The binder covers an exposed strand of a Bifidobacterium L,D-transpeptidase, the aromatic side chains beside it, and the end of a nearby helix.

Target sequence: MYFGPITGRHAGTGEYQDWKSASSGTYPKLSSYSNLNLQIRLNDQVVLVRSGSKVIYAMTASTGKNSSTPKGDFTIGTRGKSFYDKTAKRGGNYWLQFKGDYRFQTVPTDSKGNYIESEAKQLGQAVTSGSVYLTVPDAQWLFEQLPANTPVHIA

Starting minibinder, 86 residues: MDERVDAPPLHFRVTEDGRIEPIDKDGNPSDARDGVIEIVDPPDGRPLTPEELLNTIESFFDVSQLTPEQKEELAQALHEALERRR

The two are predicted to dock like this:
Amino acid sequence: MYFGPITGRHAGTGEYQDWKSASSGTYPKLSSYSNLNLQIRLNDQVVLVRSGSKVIYAMTASTGKNSSTPKGDFTIGTRGKSFYDKTAKRGGNYWLQFKGDYRFQTVPTDSKGNYIESEAKQLGQAVTSGSVYLTVPDAQWLFEQLPANTPVHIA
Amino acid sequence: MDERVDAPPLHFRVTEDGRIEPIDKDGNPSDARDGVIEIVDPPDGRPLTPEELLNTIESFFDVSQLTPEQKEELAQALHEALERRR
Repeated sequence: MYFGPITGRHAGTGEYQDWKSASSGTYPKLSSYSNLNLQIRLNDQVVLVRSGSKVIYAMTASTGKNSSTPKGDFTIGTRGKSFYDKTAKRGGNYWLQFKGDYRFQTVPTDSKGNYIESEAKQLGQAVTSGSVYLTVPDAQWLFEQLPANTPVHIA
Repeated sequence: MDERVDAPPLHFRVTEDGRIEPIDKDGNPSDARDGVIEIVDPPDGRPLTPEELLNTIESFFDVSQLTPEQKEELAQALHEALERRR
């Protein structure tokens, strides 16, 4: 079976992405790949999972409005199942830190842990305060399988 | 601007299921709007270091009122509490 470079059906197209769904279908097993790295393409609102330079999965993302997601090279830091930030009045699940208070995470949750549908439906647009929102299953997959210290390139 | 800061240090606990949350003076969790995080080891099972824990806490909570010594004590206490759960 051939499985070439992938841009998910909705990743980077501006079309509606169901925030409850996998962006590009079946998830690869990341432990089967070497030289894993993430590439965020801000203009496309997409996160690419790569092995070396080979794209192995594409995810629809929301990044920061007004260029607030930092560009550059980072590494995956700590991770966790959930958080809630009382100042922002938003939380998230399946978070992975990549720089200071910037994280990959699900679309946001309220104080009771419920996903905020009005914000979740904006996934694919640059509307966050800088962190990177993903569909729920995409974030969970990264949280479960992405190695610590995975390089992240944002441009 | 107030140059003298008298606010008490932020208190934290690690719950039995591994959540890190601020607590009030009586040892109770703050109300639902105070914030909480769940942190886990990476998939390869490498334990988190105290430095990683402190950096994470600093990314979620305002701990600017803590001295550097207090931050080190917090990081070590969180590290030890998480180690006891392994």

Every structure here, and every verdict on whether binding rises, falls or holds, comes from computation rather than measurement.

At the start, binder Val36, Glu38 and Val40 pair backbone to backbone with the target strand running from Arg79 to Tyr84, while the binder's first helix lays Thr56 and Phe60 against target Trp95. Each variant is compared with the parent, the best design so far. Residues belong to the binder unless marked as the target's.

Should we worry that Phe60Tyr might wreck binding?

Result: Yes, binding is predicted to worsen sharply. In the parent, Phe60 rests against target Phe83, Trp95 and Arg103; with tyrosine, the binder cannot be placed reliably. The only addition is a hydroxyl, which suggests that this largely nonpolar site lacks either room or a hydrogen-bond partner for it.

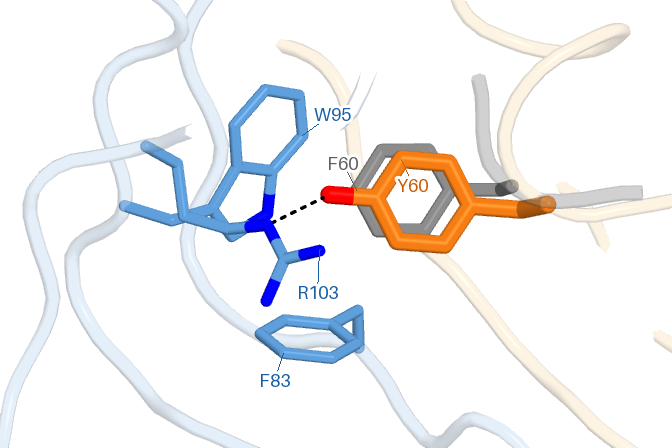
Phe60Tyr, with the old side chain gray, the new one orange, and target Phe83, Trp95 and Arg103 blue. In every panel, a dashed line is a polar contact in that particular model; the discussion ignores those that don't recur across predictions.

Could Val36Ala + Glu38Lys give the binder a tighter hold?

Result: No, the predicted hold is far looser, with no dependable binding position. Both residues lie in the binder's third strand, where Val36 pairs with target Tyr84, and Glu38 leans on target Lys81 and hydrogen-bonds to target Ser82. Alanine favors strands less than valine, and one lysine may repel another, so either swap could be responsible.

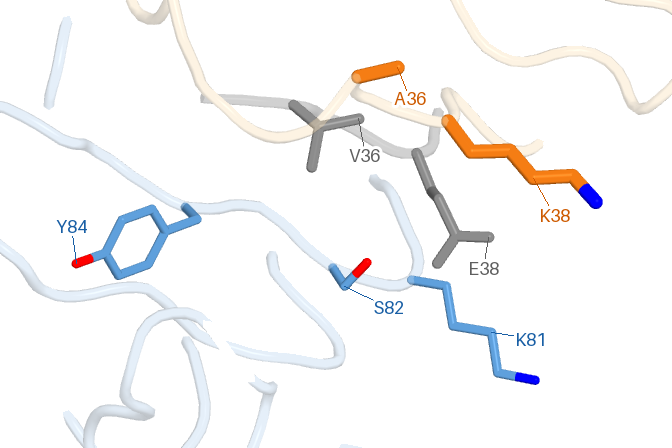
Val36Ala + Glu38Lys beside target Lys81, Ser82 and Tyr84.

Does Ala32Leu + Ile37Glu + Arg46Ile enhance binding?

Result: No, it greatly reduces predicted binding and leaves the complex uncertain. Of the loop residues, Ala32 has no lasting contact and Arg46 only grazes target Ala148 and Asn149. Strand residue Ile37 lies against target Phe83, so a charge beside that ring is a plausible, though unisolated, cause.

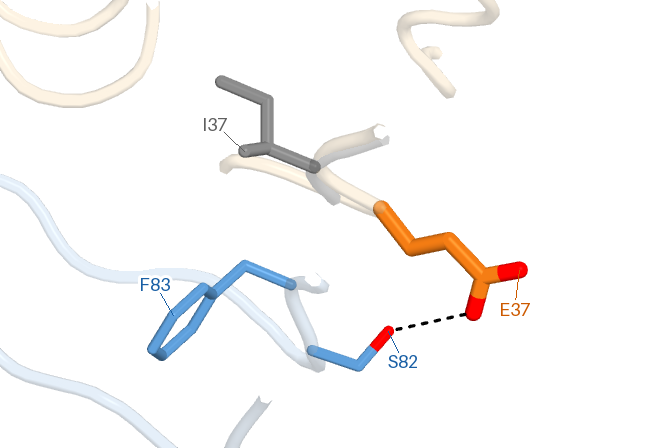
Ile37Glu beside target Ser82 and Phe83.

Hypothetically, would Glu38Trp + Ser59Arg + Phe60Ile make binding worse or better?

Result: Far worse, by prediction, and no convincing arrangement emerges. The swaps alter Glu38 on the paired strand, Phe60 in the aromatic patch, and helix residue Ser59, which touches target Asp101 and has a backbone hydrogen bond with target Arg103. Their effects cannot be separated here.

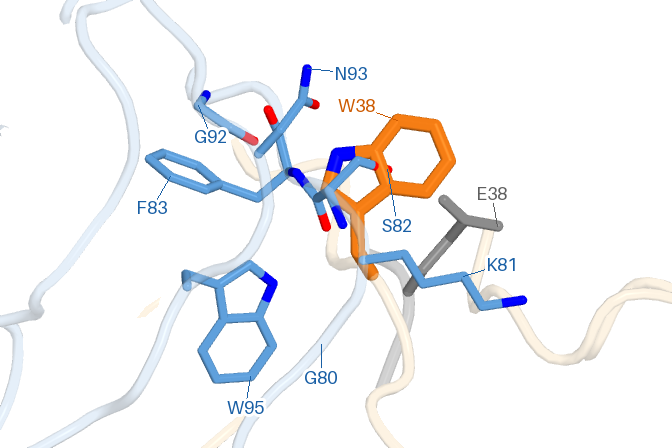
Glu38Trp laid onto the parent's pose, near target Lys81, Ser82, Phe83 and Trp95.

Up, down or flat: how does Ala32Asp affect binding?

Result: Flat, with predicted binding about the same. Neither residue makes a persistent target contact from this loop, which may explain the indifference to charge. The starting design remains the parent.

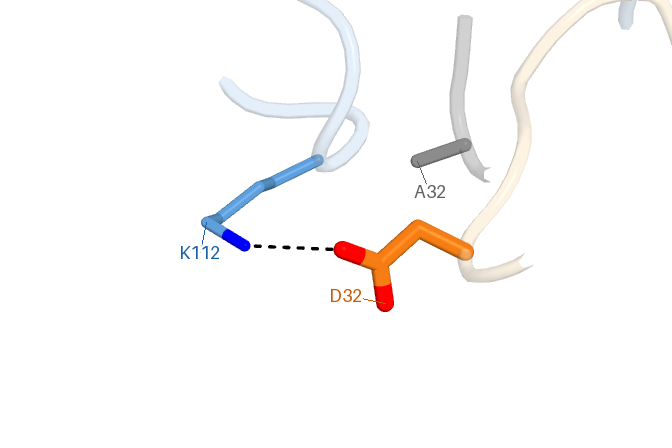
Ala32Asp, with the old binder laid onto the new pose and target Lys112 drawn.

Would Ile37Met + Glu52Leu + Ser59Asn hurt how the binder sticks?

Result: Yes, it is predicted to hurt badly, leaving no trustworthy docking. In the parent, helix residue Glu52 only brushes target Thr78, whereas Ile37 meets target Phe83 and Ser59 meets target Asp101 and Arg103. Flexible methionine may support the strand less well, or asparagine may crowd the helix contact.

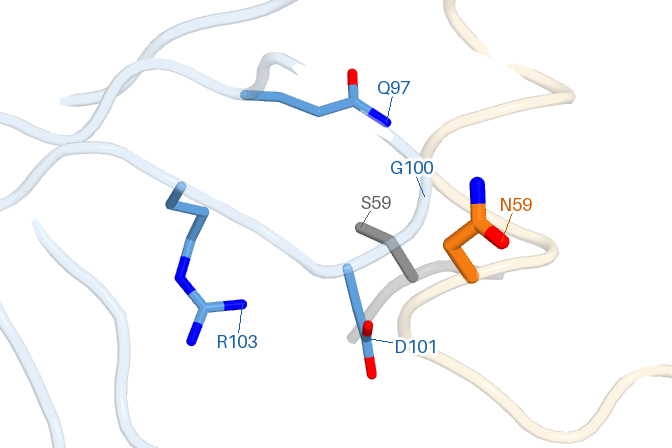
Ser59Asn near target Gln97, Gly100, Asp101 and Arg103.

Should we worry that Asp34Gly + Ile39Pro + Val40Ala might wreck binding?

Result: No, it is expected to enhance it, and this variant becomes the parent. Loop residue Asp34 rests on target Lys86, which Gly34 only skims. Strand residue Ile39 presses on target Thr78 and Trp95, whereas Pro39 lightly touches target Arg79, Gly80 and Trp95. Just past the strand, Ala40 keeps valine's backbone bond to target Arg79 and its contact with target Phe143, but lies against target Gly80 instead of Lys81.

Elsewhere, Pro43 gains contact with target Glu144 and Gln145, and Glu38 settles against target Ser82 while losing its backbone bond with target Trp95. Ser59 leaves target Asp101. Smaller side chains and a stiffer backbone may let this stretch seat better, but no single swap earns the credit.

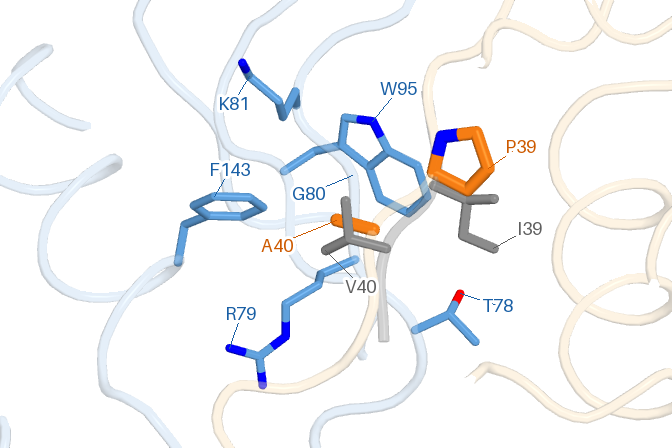
Ile39Pro + Val40Ala near target Thr78, Arg79, Gly80, Trp95 and Phe143.

Could Ser59Lys tighten the hold?

Result: No, the modelled hold is much looser. Ser59 has a backbone hydrogen bond with target Arg103, while the lysine variant finds no reliable seat. A long, positive side chain probably fits poorly beside that arginine, even with target Asp101 nearby.

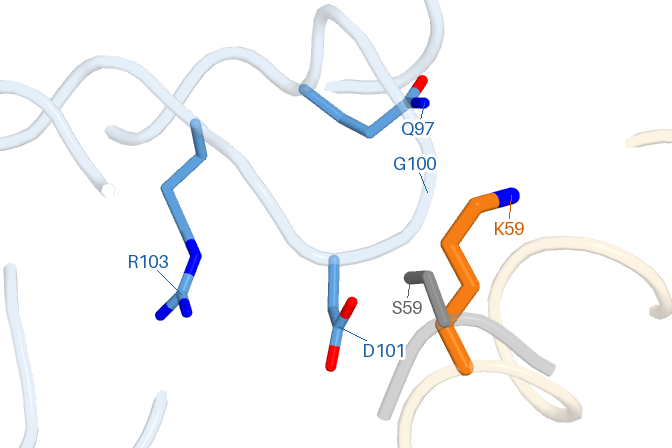
Ser59Lys near target Gln97, Gly100, Asp101 and Arg103.

Does Asp31Gly + Ala40Gly enhance binding?

Result: No, computed binding drops steeply, and the binder's position becomes unclear. The swaps remove loop residue Asp31's salt bridge to target Lys86 and the methyl group of Ala40, a residue nestled against target Arg79, Gly80 and Phe143. Either loss could matter, as could glycine's flexibility.

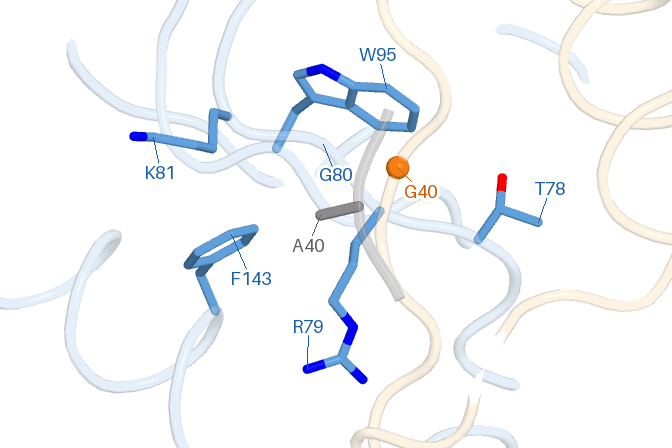
Ala40Gly laid onto the parent's pose, near target Arg79, Gly80 and Phe143.

Would Ala40Leu make this a worse binder or a better one?

Result: Much worse in the prediction, with no credible complex. Alanine and valine both fit against target Phe143 while pairing with the backbone of target Arg79. Leucine reaches farther and may push those backbones apart.

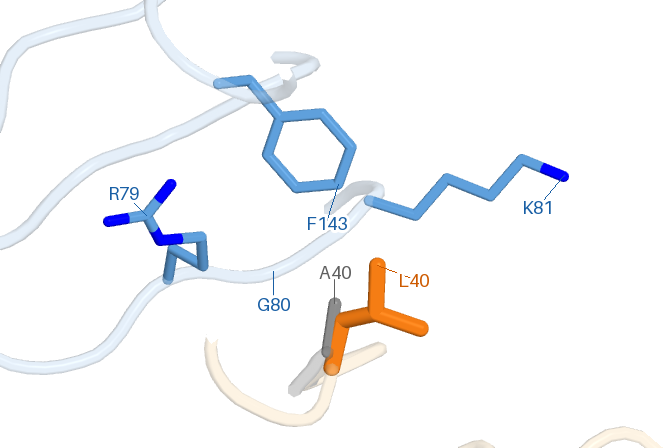
Ala40Leu beside target Arg79, Gly80, Lys81 and Phe143.

Does Glu38Trp send binding up or down, or leave it flat?

Result: Far down, as modelled, and the binder has no settled placement. Glu38 pairs with and lies against target Lys81 and Ser82, adding a side-chain hydrogen bond to the serine. Bulky, uncharged tryptophan probably cannot reproduce that polar fit.

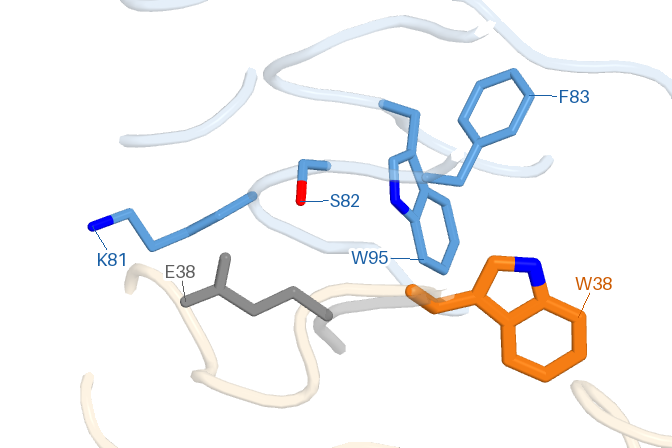
Glu38Trp laid onto the parent's pose, beside target Lys81, Ser82, Phe83 and Trp95.

Would Pro43Leu + Phe60Gly hurt the binder's grip?

Result: Yes, severe harm is predicted, with no clear binding mode. Loop residue Pro43 sits against target Arg79, Glu144 and Gln145, and leucine would relax its backbone. Glycine removes the ring that meets target Phe83, Trp95 and Arg103, and may also weaken the helix. Both swaps could contribute.

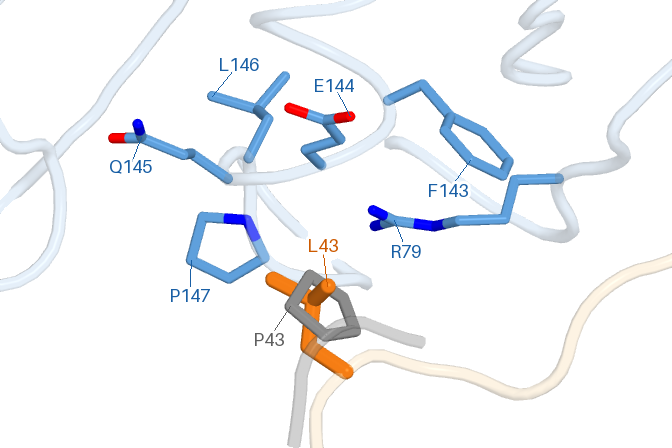
Pro43Leu near target Arg79, Phe143, Glu144 and Gln145.

Is there reason to worry about Pro43Tyr?

Result: Yes, binding is predicted to worsen. The binder docks differently, with Tyr43 against target Pro151, Val152 and His153 instead of proline's partners, target Arg79, Glu144 and Gln145. The original site seems to suit a compact, rigid residue.

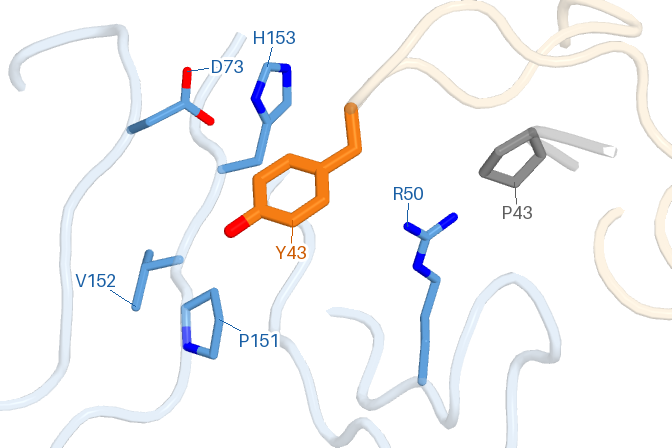
Pro43Tyr, with the old binder laid onto the new pose, near target Pro151, Val152 and His153.

Could Ala32Asp give the present parent a tighter hold?

Result: Yes, a tighter hold is predicted, and the swap is carried forward. Position 32 still has no stable target contact. Ser59 regains target Asp101 and Glu38 eases off target Ser82, but these shifts do not clearly explain the gain. The same swap is neutral in the starting design, so its value appears to depend on context.

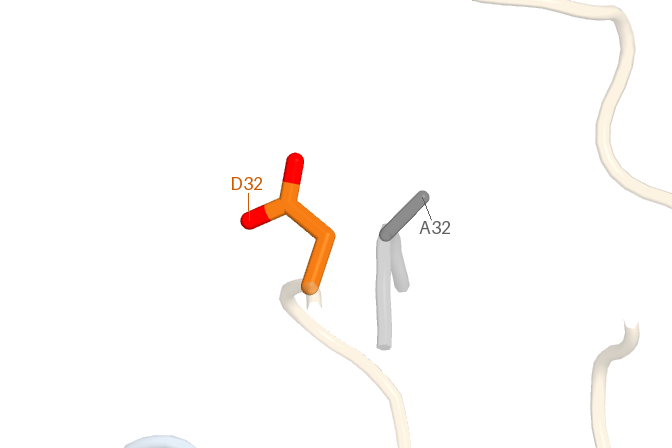
Ala32Asp, with no target residue close enough to draw.

Does Pro9Gly enhance binding?

Result: No, it reduces predicted binding. Neither residue engages the target steadily from this loop, so contacts offer no explanation. Glycine may loosen the binder's own fold.

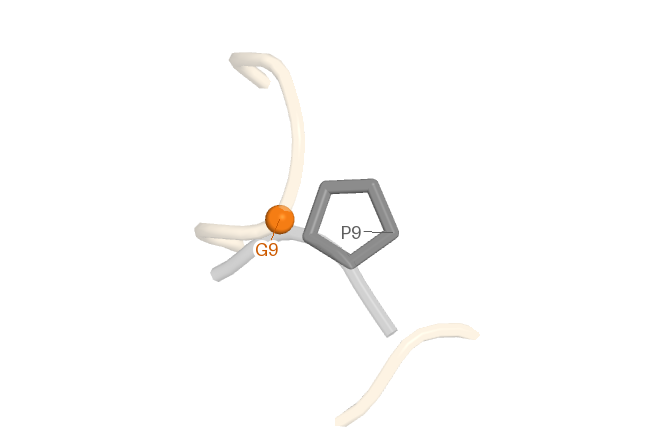
Pro9Gly, with no target residue within drawing range.

Hypothetically, would Phe60Val make binding worse or better?

Result: Worse, as computed. Val60 still reaches target Phe83 but loses target Trp95 and Arg103. Ile37 picks up target Trp95 and Ser59 adds a hydrogen bond to target Arg103, while Ser30 loses a backbone bond with target Lys86 and Ala40 leaves target Gly80. Valine appears too small to span the patch.

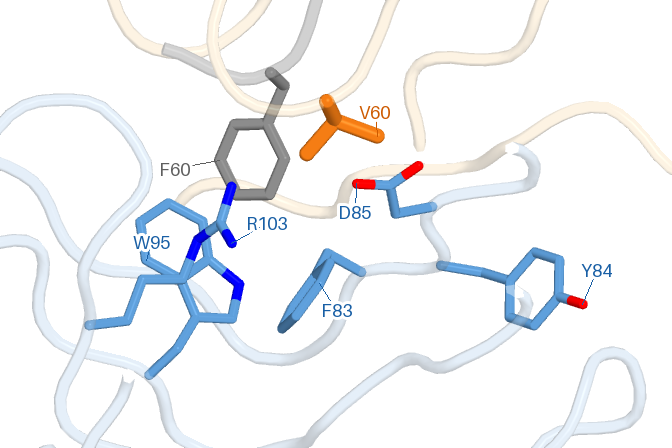
Phe60Val near target Phe83, Trp95 and Arg103.

Up, down or flat: what does Pro22Ala + Leu66Tyr do to binding?

Result: Up, by prediction, and both swaps are kept. Neither position 22, in the second strand, nor position 66, in a loop, holds a target contact before or after. Asp32, however, now hydrogen-bonds with target Thr87, including backbone to backbone. An indirect adjustment of the binder is plausible, though which swap drives it is unknown.

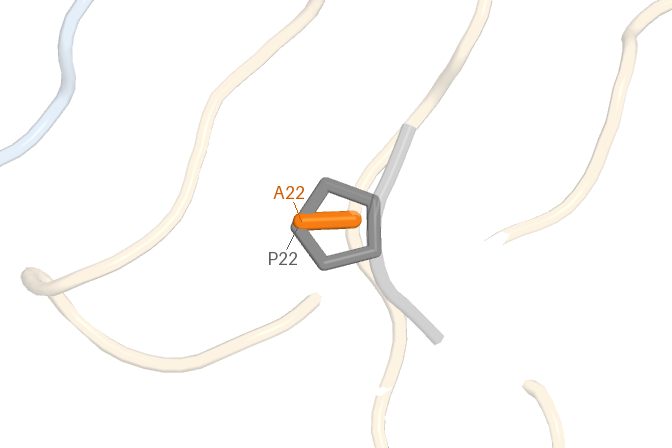
Pro22Ala, with no target residue near enough to show.

The best design overall carries Pro22Ala + Ala32Asp + Asp34Gly + Ile39Pro + Val40Ala + Leu66Tyr. It is predicted to bind far better than the start, with a confidently modelled interface.

Final sequence: MDERVDAPPLHFRVTEDGRIEAIDKDGNPSDDRGGVIEPADPPDGRPLTPEELLNTIESFFDVSQYTPEQKEELAQALHEALERRR

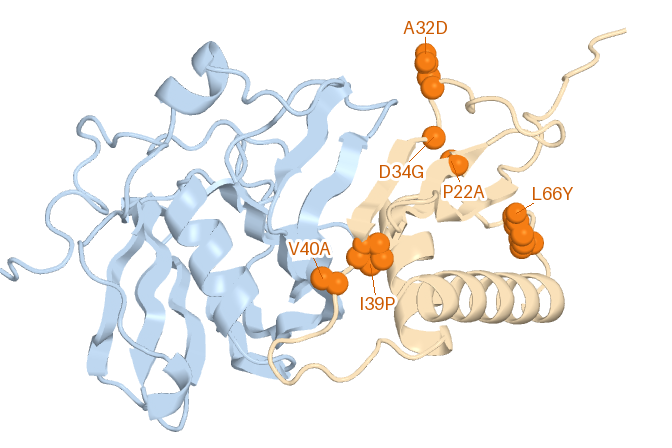
The whole final complex, with the target pale blue, the binder pale orange, and side chains that differ from the start as orange spheres.

So what does this target want? The predictions favor a binder that pairs with its exposed backbone: Val36 with target Tyr84, Glu38 with target Lys81 and Ser82, and Ala40 with target Arg79, extended by Gly34 and Asp32 to target Lys86 and Thr87. Along that stretch they favor nonpolar Ile37 against target Phe83, glutamate at 38, a small side chain at 40, and compact Pro43 against the target helix.

On the binder's helix, they favor phenylalanine at 60, spanning target Phe83, Trp95 and Arg103, with a small serine at 59. Asn55 and Thr56 hydrogen-bond to target Gln97 and Thr78, though neither is tested by a swap.

The clearest things to avoid are tyrosine or valine at 60, lysine at 59, and bulky replacements at 38, 40 and 43. Positions without direct contacts deserve attention too, since swaps there move predicted binding in both directions.